Interviewer: The target is an XRE family transcriptional regulator from a Candidatus Saccharibacteria bacterium: MNEAKLRKSIGSNLQKARKAKRLTQREVAEAVGLTTNYYATLEQGAAIASVETLYAVFKFLGVKASSIFPDRA

The starting antibody Fv, numbered sequentially along each chain, is: VH: EVQLLESGGGLVQPGGSLRLSCAASGFTFRIFAMSWVRQAPGKGLEWVSAINYRGDETYYADSVKGRFTISRDNSKNTLYLQMNSLRAEDTAVYYCVKLAGYGVPSFRTYIHSWGRGTTVTVSS VL: QSVLTQPPSVSEAPGQRVTIACSGSSSKIGSSSKSWYQQLPGKAPTLLIYYDDQRPSGVSDRFSGSKSGTSASLAISGLQSEDEADYYCAAFDSDSLRTVFGGGTKVTVL

The predicted pose of the binder on its target:
């Protein structure tokens, strides 16, 4: 998986989880201490976040690493 | 401005029950974890319980586990603490607190805001 | 059992600097991010420092936090009479999912 595919996978999983919980981008950003614009770029796959930022967003939204990194050879 | 207003404290006999409420305003309550912290007269701060933003994960100090129940109603912006089988050592000021960090209790959790407290006295 | 240890009291003259240490009983709680709370007499605590060294908006830059290894520290420079309070360090224990408080430090301005 190249970097662009990884960013898109993260972004789509974040968006899917957020919408399932009926949260706005602003609410997620506020909860984890990000700006709304920066969080929106994460969902678009237009930025890559630090490990700490990804942990915060994954934990808040309940995103599992297995949803992003398929466990196959 | 974050505001947290506790109520429901009072005098109760050992073995009795009380329900504390905390009315929250000035922030988006439904996306933040919340907690109760208490302080016995002349003593330090003691963590009591915490609840995640959805209300489906709860955590308790060993001293209150099985006797206290934390809950929340996100439609009413209210946090609760049901206290059963009260003991003299539960006598304290109880603070409602808004947690920050990740919206769920985690290794980066800290207390962003404190309420003014409500007093619980357990005495014969 | 994770314990955060603080001195029970510190004192200094007005205008001087005091430092309050906070050390953990284990390397895990000792290396965790620390927060600090000020409790003025008769008042609820308020947030003073989070993530070891971050000041929330409205907190004077006379307050500073630091951490070295497993020891965290709160410093108050330019000590003033309104700084007389109890100060608590805290850390979150991710194994037991609870907040651990230090015993508190009473600061006296001489």
């Amino acid at each position: 998986m190249n970097e662009a595919k990884l960013r898109k996978s993260i972004g789509s999983n974040l968006q899917k989880a957020r919408k399932a919980k009926r949260l706005t981008q602003r609410e997620v950003a506020e909860a984890v201490g990000l700006t709304t614009n920066y969080y929106a770029t994460l969902e678009q796959g237009a930025a890559i976040a630090s490990v700490e930022t990804l942990y915060a967003v994954f934990k808040f939204l309940g995103v599992k690493a297995s949803s992003i990194f398929p466990d196959r050879a | 401005e974050v505001q947290l207003l506790e109520s429901g404290g009072g005098l109760v006999q050992p073995g009795g029950s009380l329900r504390l409420s905390c009315a929250a305003s000035g922030f988006t309550f439904r996306i933040f974890a919340m907690s109760w912290v208490r302080q016995a007269p002349g003593k330090g701060l003691e963590w009591v319980s915490a609840i995640n933003y959805r209300g489906d994960e709860t955590y308790y100090a060993d001293s209150v586990k099985g006797r206290f129940t934390i809950s929340r109603d996100n439609s009413k912006n209210t946090l609760y603490l049901q206290m059963n089988s009260l003991r003299a050592e539960d006598t304290a000021v109880y603070y409602c607190v808004k947690l920050a960090g990740y919206g769920v209790p985690s290794f980066r959790t800290y207390i962003h805001s404190w309420g003014r407290g409500t007093t619980v006295t357990v005495s014969s | 059992q994770s314990v955060l240890t603080q001195p029970p009291s510190v004192s200094e003259a007005p205008g001087q600097r005091v430092t309050i240490a906070c050390s953990g009983s284990s390397s895990k709680i000792g290396s965790s991010s620390k927060s600090w709370y000020q409790q003025l007499p008769g008042k609820a605590p308020t947030l003073l420092i989070y993530y070891d060294d971050q000041r929330p908006s409205g907190v004077s830059d006379r307050f500073s936090g630091s951490k070295s290894g497993t020891s965290a520290s709160l410093a108050i420079s330019g000590l003033q009479s309104e700084d007389e309070a109890d100060y608590y360090c805290a850390a979150f224990d991710s194994d037991s999912l609870r907040t651990v408080f230090g015993g508190g430090t009473k600061v006296t301005v001489l």

Designer: None of these binders has been made or tested; all structures and binding effects are predictions.

Interviewer: Does H:R30T/H:I31V/H:G103M improve binding, or is it a liability?

Designer: It's predicted to be a major liability. In CDR-H1, H:R30 forms a salt bridge with the target's E27 (target residues carry no prefix), while H:I31 rests against E27, E30, A31 and F60. H:G103, in CDR-H3, grazes A31 and F60. Threonine cannot supply that salt bridge, but the variant has no reliable pose to show which swap matters.

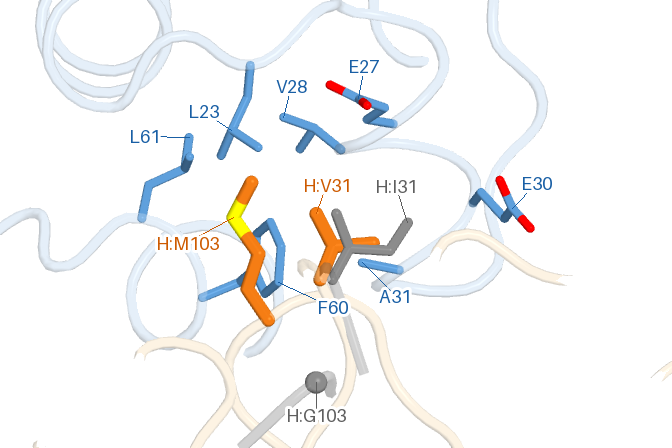
H:I31V and H:G103M on the earlier pose near E27, A31 and F60, with old side chains gray, new ones orange and target residues blue. Throughout, dashed lines are the polar contacts of just the one model drawn; the text goes by what most predictions agree on, which may be fewer bonds.

Interviewer: Does H:Y53R/H:R54D/H:Y102M favour binding or disfavour it?

Designer: Disfavours it, in the model. In CDR-H2, arginine keeps H:Y53's contact with F60 and hydrogen bond to its backbone. H:D54 removes a like charge beside K21 but finds no partner. H:M102 trades tyrosine's contacts with E52, Y55 and A56 for a backbone hydrogen bond to A31. The pose shifts, breaking the H:R30 bridge, and a new one from H:K98 to E30 apparently fails to compensate.

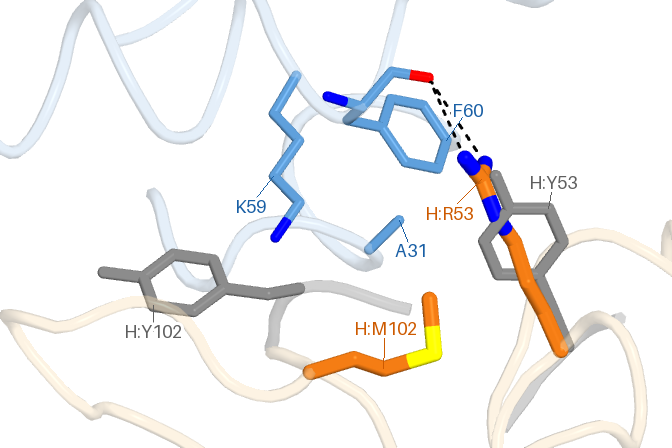
H:Y102M and H:Y53R near A31, K59 and F60.

Interviewer: Predict the outcome of H:S106R on complex formation.

Designer: It's predicted to be disfavoured. Neither side chain at this CDR-H3 position holds a target contact, yet the pose shifts, again costing the H:R30 bridge and H:I31's contacts with E30 and A31. The effect seems indirect.

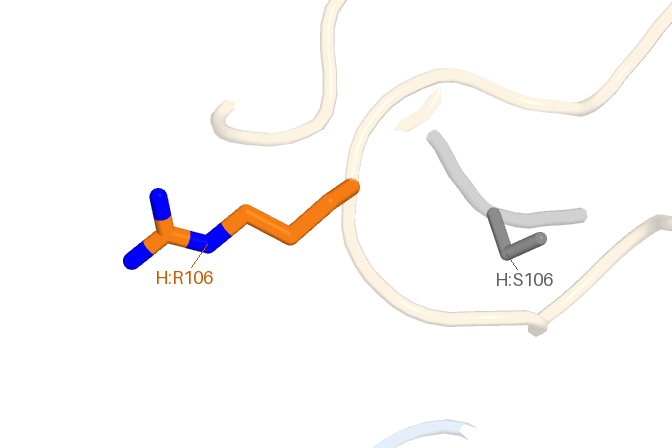
H:S106R, with no target residue close enough to draw.

Interviewer: My colleague thinks H:R30S/H:F32L/H:G101S/H:Y102G binds more poorly than the incumbent. Is that true?

Designer: The prediction sides with your colleague, and no trustworthy pose emerges. H:G101 only brushes the target, but the other swaps remove the charge facing E27, the ring against E30 and the tyrosine bonded to E52. Those losses may add up.

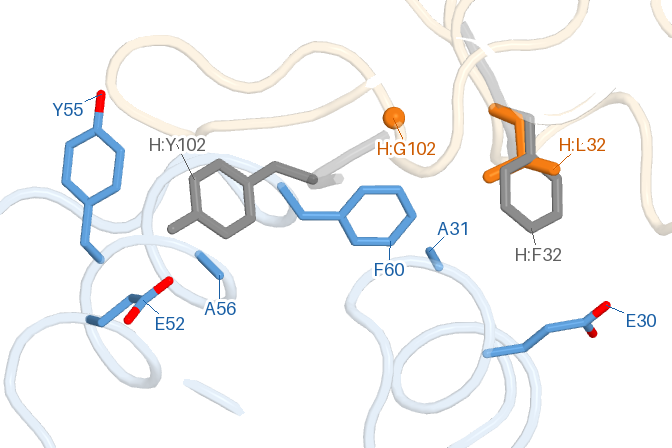
H:Y102G and H:F32L on the earlier pose near E30, E52, Y55 and A56.

Interviewer: If H:R30K/H:I31V/L:S32L were made, would binding suffer?

Designer: No, it's predicted to improve, and this becomes the incumbent. Lysine preserves the E27 bridge. The smaller valine keeps A31 and F60 while releasing E27 and E30, which H:T28 now engages. L:L32, in CDR-L1, makes no lasting contact, like the serine before it. H:I31V also appears in the first step, so its companions evidently matter.

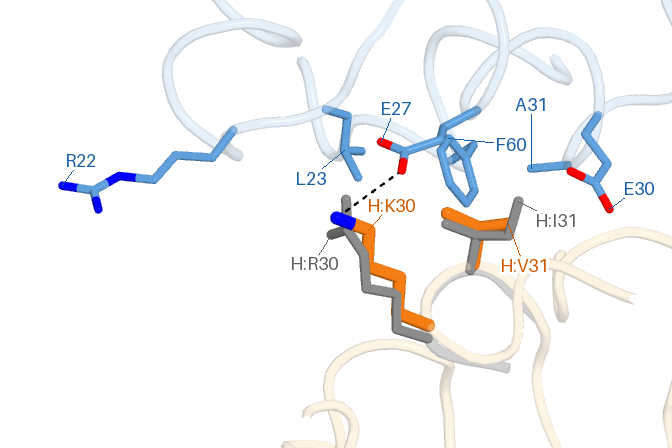
H:I31V and H:R30K near E27, E30, A31 and F60.

Interviewer: Claim: H:V31Q/H:R54W/H:Y102L binds better than the incumbent. Agree or disagree?

Designer: Disagree; it's expected to bind far worse, with no dependable pose. Polar glutamine may suit A31 and F60 less than valine does. The variant also puts bulky tryptophan near K21 and removes the ring touching A56, so the blame is unclear.

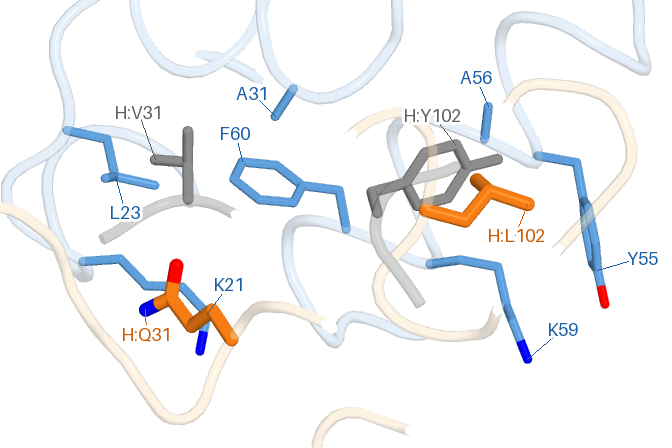
H:Y102L and H:V31Q near A31, A56 and F60.

Interviewer: Is H:G101V a help or a liability?

Designer: A predicted liability. Valine reaches V32, where glycine has no stable contact, but neighbouring H:Y102 loses A56. In this setting, the gain seems not to cover the loss.

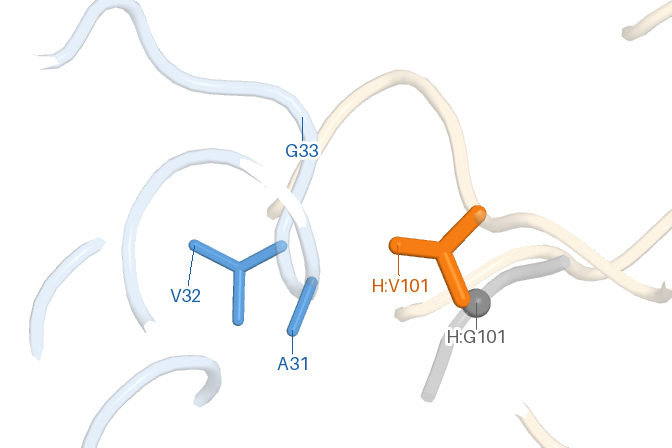
H:G101V near A31, V32 and G33.

Interviewer: Does H:F27R/H:Y53I/H:Y102F favour binding or disfavour it?

Designer: The model strongly disfavours it and cannot place the binder with confidence. H:F27 only skims E30, and phenylalanine keeps a ring at the position facing A56. Isoleucine, however, lacks the hydroxyl that presumably bonds H:Y53 to F60's backbone, making it one suspect.

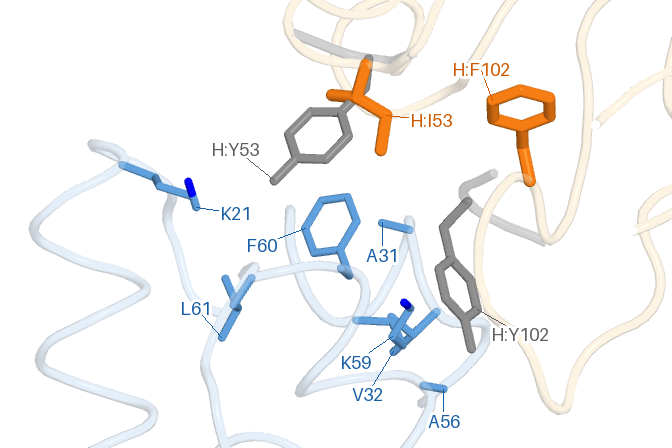
H:Y102F and H:Y53I on the earlier pose near A56 and F60.

Interviewer: What do you predict for complex formation with H:T28K/H:Y53I/H:R54K?

Designer: It's predicted to be heavily disfavoured, and the pose is uncertain. H:T28 lies against E27 and hydrogen-bonds to E30, a close fit that long lysine may not reproduce. H:Y53's hydroxyl goes again, and H:K54 leaves a positive charge at the position near K21.

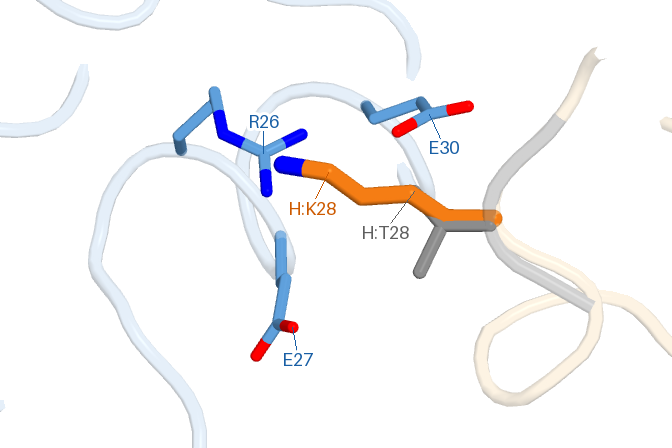
H:T28K on the earlier pose near R26, E27 and E30.

Interviewer: My colleague expects H:R54E to bind more poorly than the incumbent. Your opinion?

Designer: No, it's predicted to bind more strongly, and we carry it forward. Arginine sets a positive charge beside K21; glutamate forms a salt bridge with it. With only one swap, turning repulsion into attraction is the likely explanation.

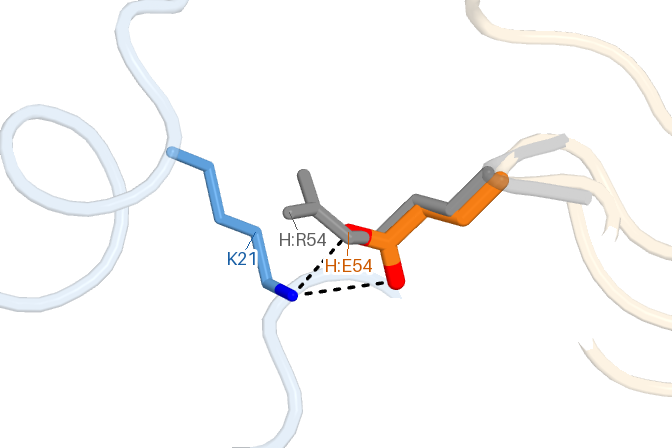
H:R54E beside K21.

Interviewer: Would binding suffer with H:T28S/H:F32H/H:G101K?

Designer: Yes, according to the model. Serine keeps the hydrogen bonds to E30 but loses E27. Histidine adds a bond to E30 but gives up A31, and lysine, like glycine, hardly meets the target. The pose shifts, taking H:Y102 off Y55 and A56 and H:F107 off Y55, which may outweigh the extra bond.

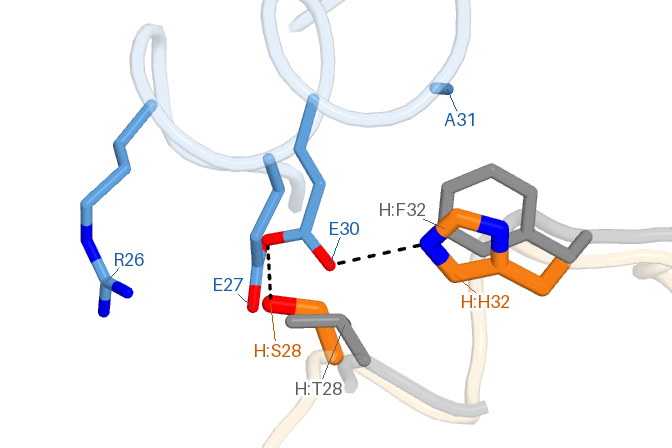
H:T28S and H:F32H near E27, E30 and A31.

Interviewer: Claim: H:G101V/H:V104I/H:S106R/L:S94E beats the incumbent. Agree?

Designer: Agree; it's predicted to bind better and becomes the incumbent. The pose shifts: H:V101 meets V32, H:I104 lies on L34 instead of valine's K59, and H:F107 leaves Y55 and gains V32 and L34. H:V31 gains L23, while H:Y102 loses Y55 and A56. H:R106 still has no partner, and L:E94, in CDR-L3, just reaches K59.

Nonpolar side chains gathering on V32 and L34 plausibly explain the gain. H:G101V and H:S106R each lose alone in earlier designs, so context matters and no single swap earns the credit.

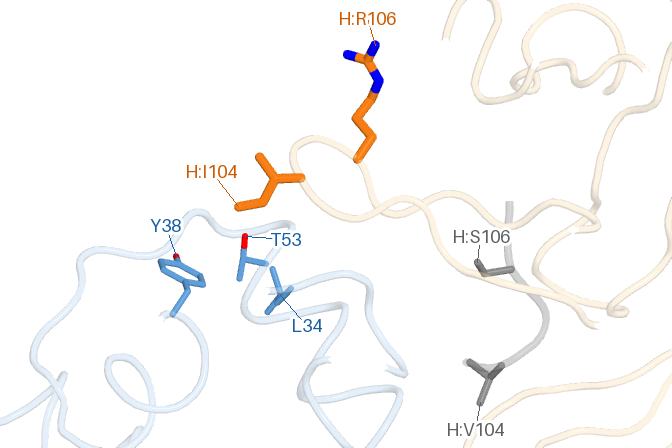
H:V104I and H:S106R, with L34, Y38 and T53.

Interviewer: Does H:Y53R/H:V101G/H:G103P improve binding, or is it a liability?

Designer: A severe liability, as modelled. Arginine retains the F60 contacts but brings positive charge back near K21. Glycine gives up V32, and proline touches K59 where H:G103 skirts V32 and G33. The pose moves, H:I104 loses L34 and H:F107 loses V32, apparently undoing the nonpolar cluster.

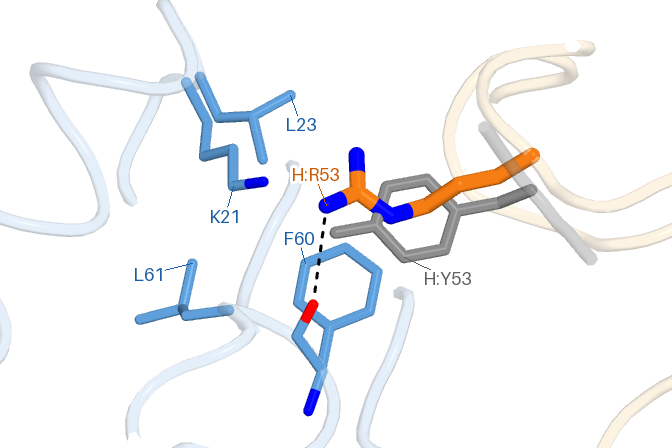
H:Y53R near K21 and F60.

Interviewer: Is binding favoured or disfavoured by H:G103I?

Designer: Disfavoured, the prediction says. Isoleucine makes no persistent contact, and H:F107 loses V32, L34 and E52. Glycine may permit a loop shape that seats the phenylalanine.

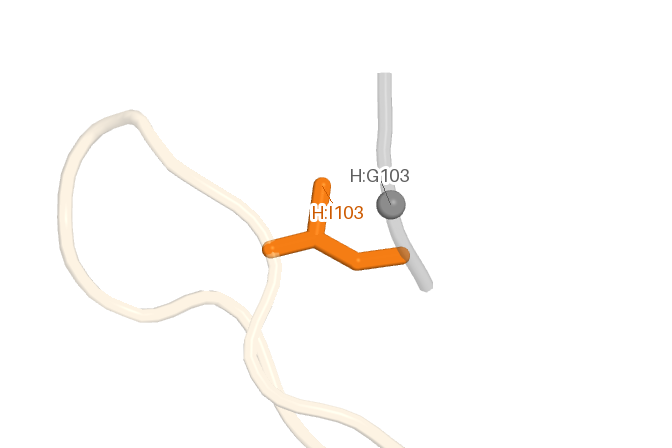
H:G103I, with no target residue close enough to draw.

Interviewer: Predict how H:Y53R/H:E54D/H:F107G affects complex formation.

Designer: It's predicted to be sharply disfavoured, with no credible pose. Glycine deletes a ring touching V32, L34, E52, T53 and A56. Shorter aspartate may struggle to reach K21, and arginine replaces the tyrosine on F60. Any of these could contribute.

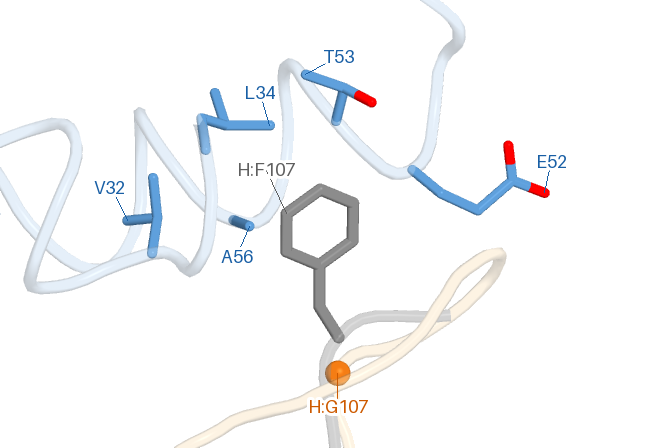
H:F107G near V32, L34, E52, T53 and A56.

Interviewer: Is my colleague right that H:F32G/H:Y53G/H:I104N binds more poorly than the incumbent?

Designer: Yes, far more poorly by prediction, and the placement is unresolved. The glycines strip away the rings against E30, A31 and F60, while polar asparagine replaces the isoleucine on L34. Every CDR of the heavy chain probably loses some grip.

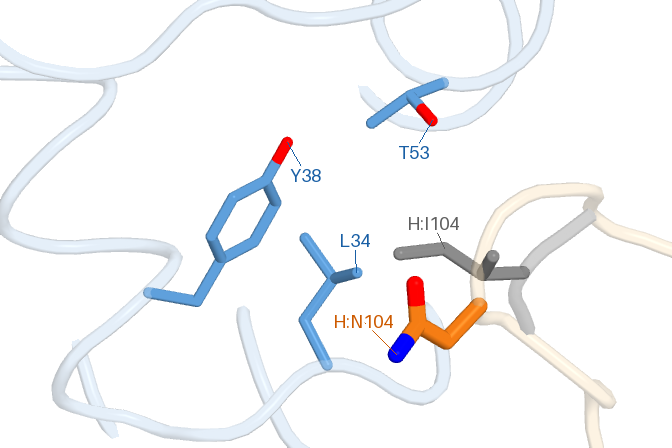
H:I104N near L34, Y38 and T53.

Interviewer: If H:V31I/H:E54D/H:F107G were made, would binding suffer?

Designer: Yes, badly, in the model, which settles on no convincing pose. Isoleucine only modestly enlarges the side chain against L23, A31 and F60. Suspicion falls more on the shortened acid and missing ring, which again appear together, so their effects cannot be separated.

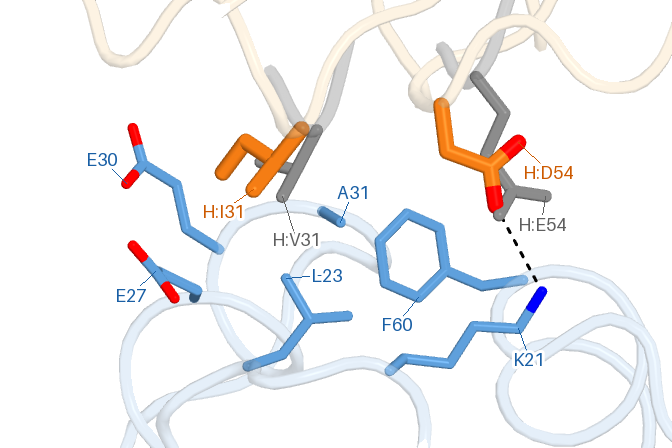
H:V31I and H:E54D near K21, L23, A31 and F60.

Interviewer: Claim: H:G103R is a better binder than the incumbent. Agree or disagree?

Designer: Disagree; it's expected to bind worse. Arginine merely grazes G33, and H:F107 loses L34 and E52. Two chemically different replacements disturb the same ring, suggesting that this position needs glycine's small size or flexibility.

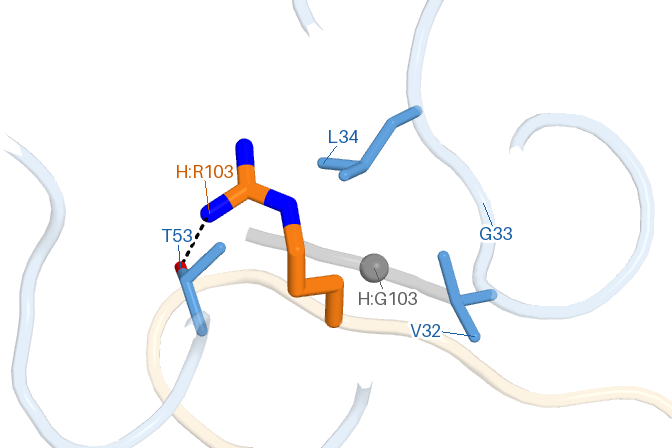
H:G103R near V32, G33 and L34.

Interviewer: Which design comes out best?

Designer: The one carrying H:R30K/H:I31V/H:R54E/H:G101V/H:V104I/H:S106R/L:S32L/L:S94E. It's predicted to bind far better than the start, with a confidently modelled interface: VH: EVQLLESGGGLVQPGGSLRLSCAASGFTFKVFAMSWVRQAPGKGLEWVSAINYEGDETYYADSVKGRFTISRDNSKNTLYLQMNSLRAEDTAVYYCVKLAVYGIPRFRTYIHSWGRGTTVTVSS VL: QSVLTQPPSVSEAPGQRVTIACSGSSSKIGSLSKSWYQQLPGKAPTLLIYYDDQRPSGVSDRFSGSKSGTSASLAISGLQSEDEADYYCAAFDEDSLRTVFGGGTKVTVL

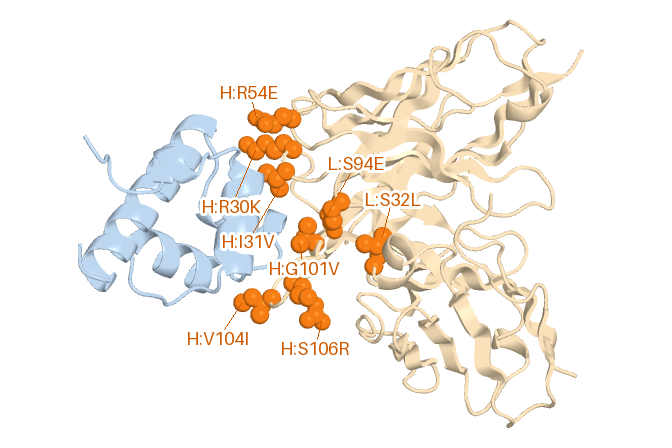
The final complex, with the target pale blue, the binder pale orange and side chains that differ from the start as orange spheres.

Interviewer: What does this target want from a binder?

Designer: The predictions favour matched charges and close nonpolar contact, supplied by the heavy chain. H:E54 pairs with K21, the clearest isolated gain, and H:K30 with E27. Small, polar H:T28 hydrogen-bonds to R26 and E30. Compact H:V31 fits against L23, A31 and F60, the H:F32 ring covers E30 and A31, and H:Y53 offers F60 both a ring and a hydrogen bond. In CDR-H3, hydrophobic H:V101, H:I104 and H:F107 together cover V32 and L34, with the phenylalanine extending to E52, T53 and A56.

The predictions argue against positive charge near K21 and against large side chains in place of H:G103. They also discourage removing the rings of H:F32, H:Y53 or H:F107, or shortening H:E54, though that evidence comes only from combined swaps.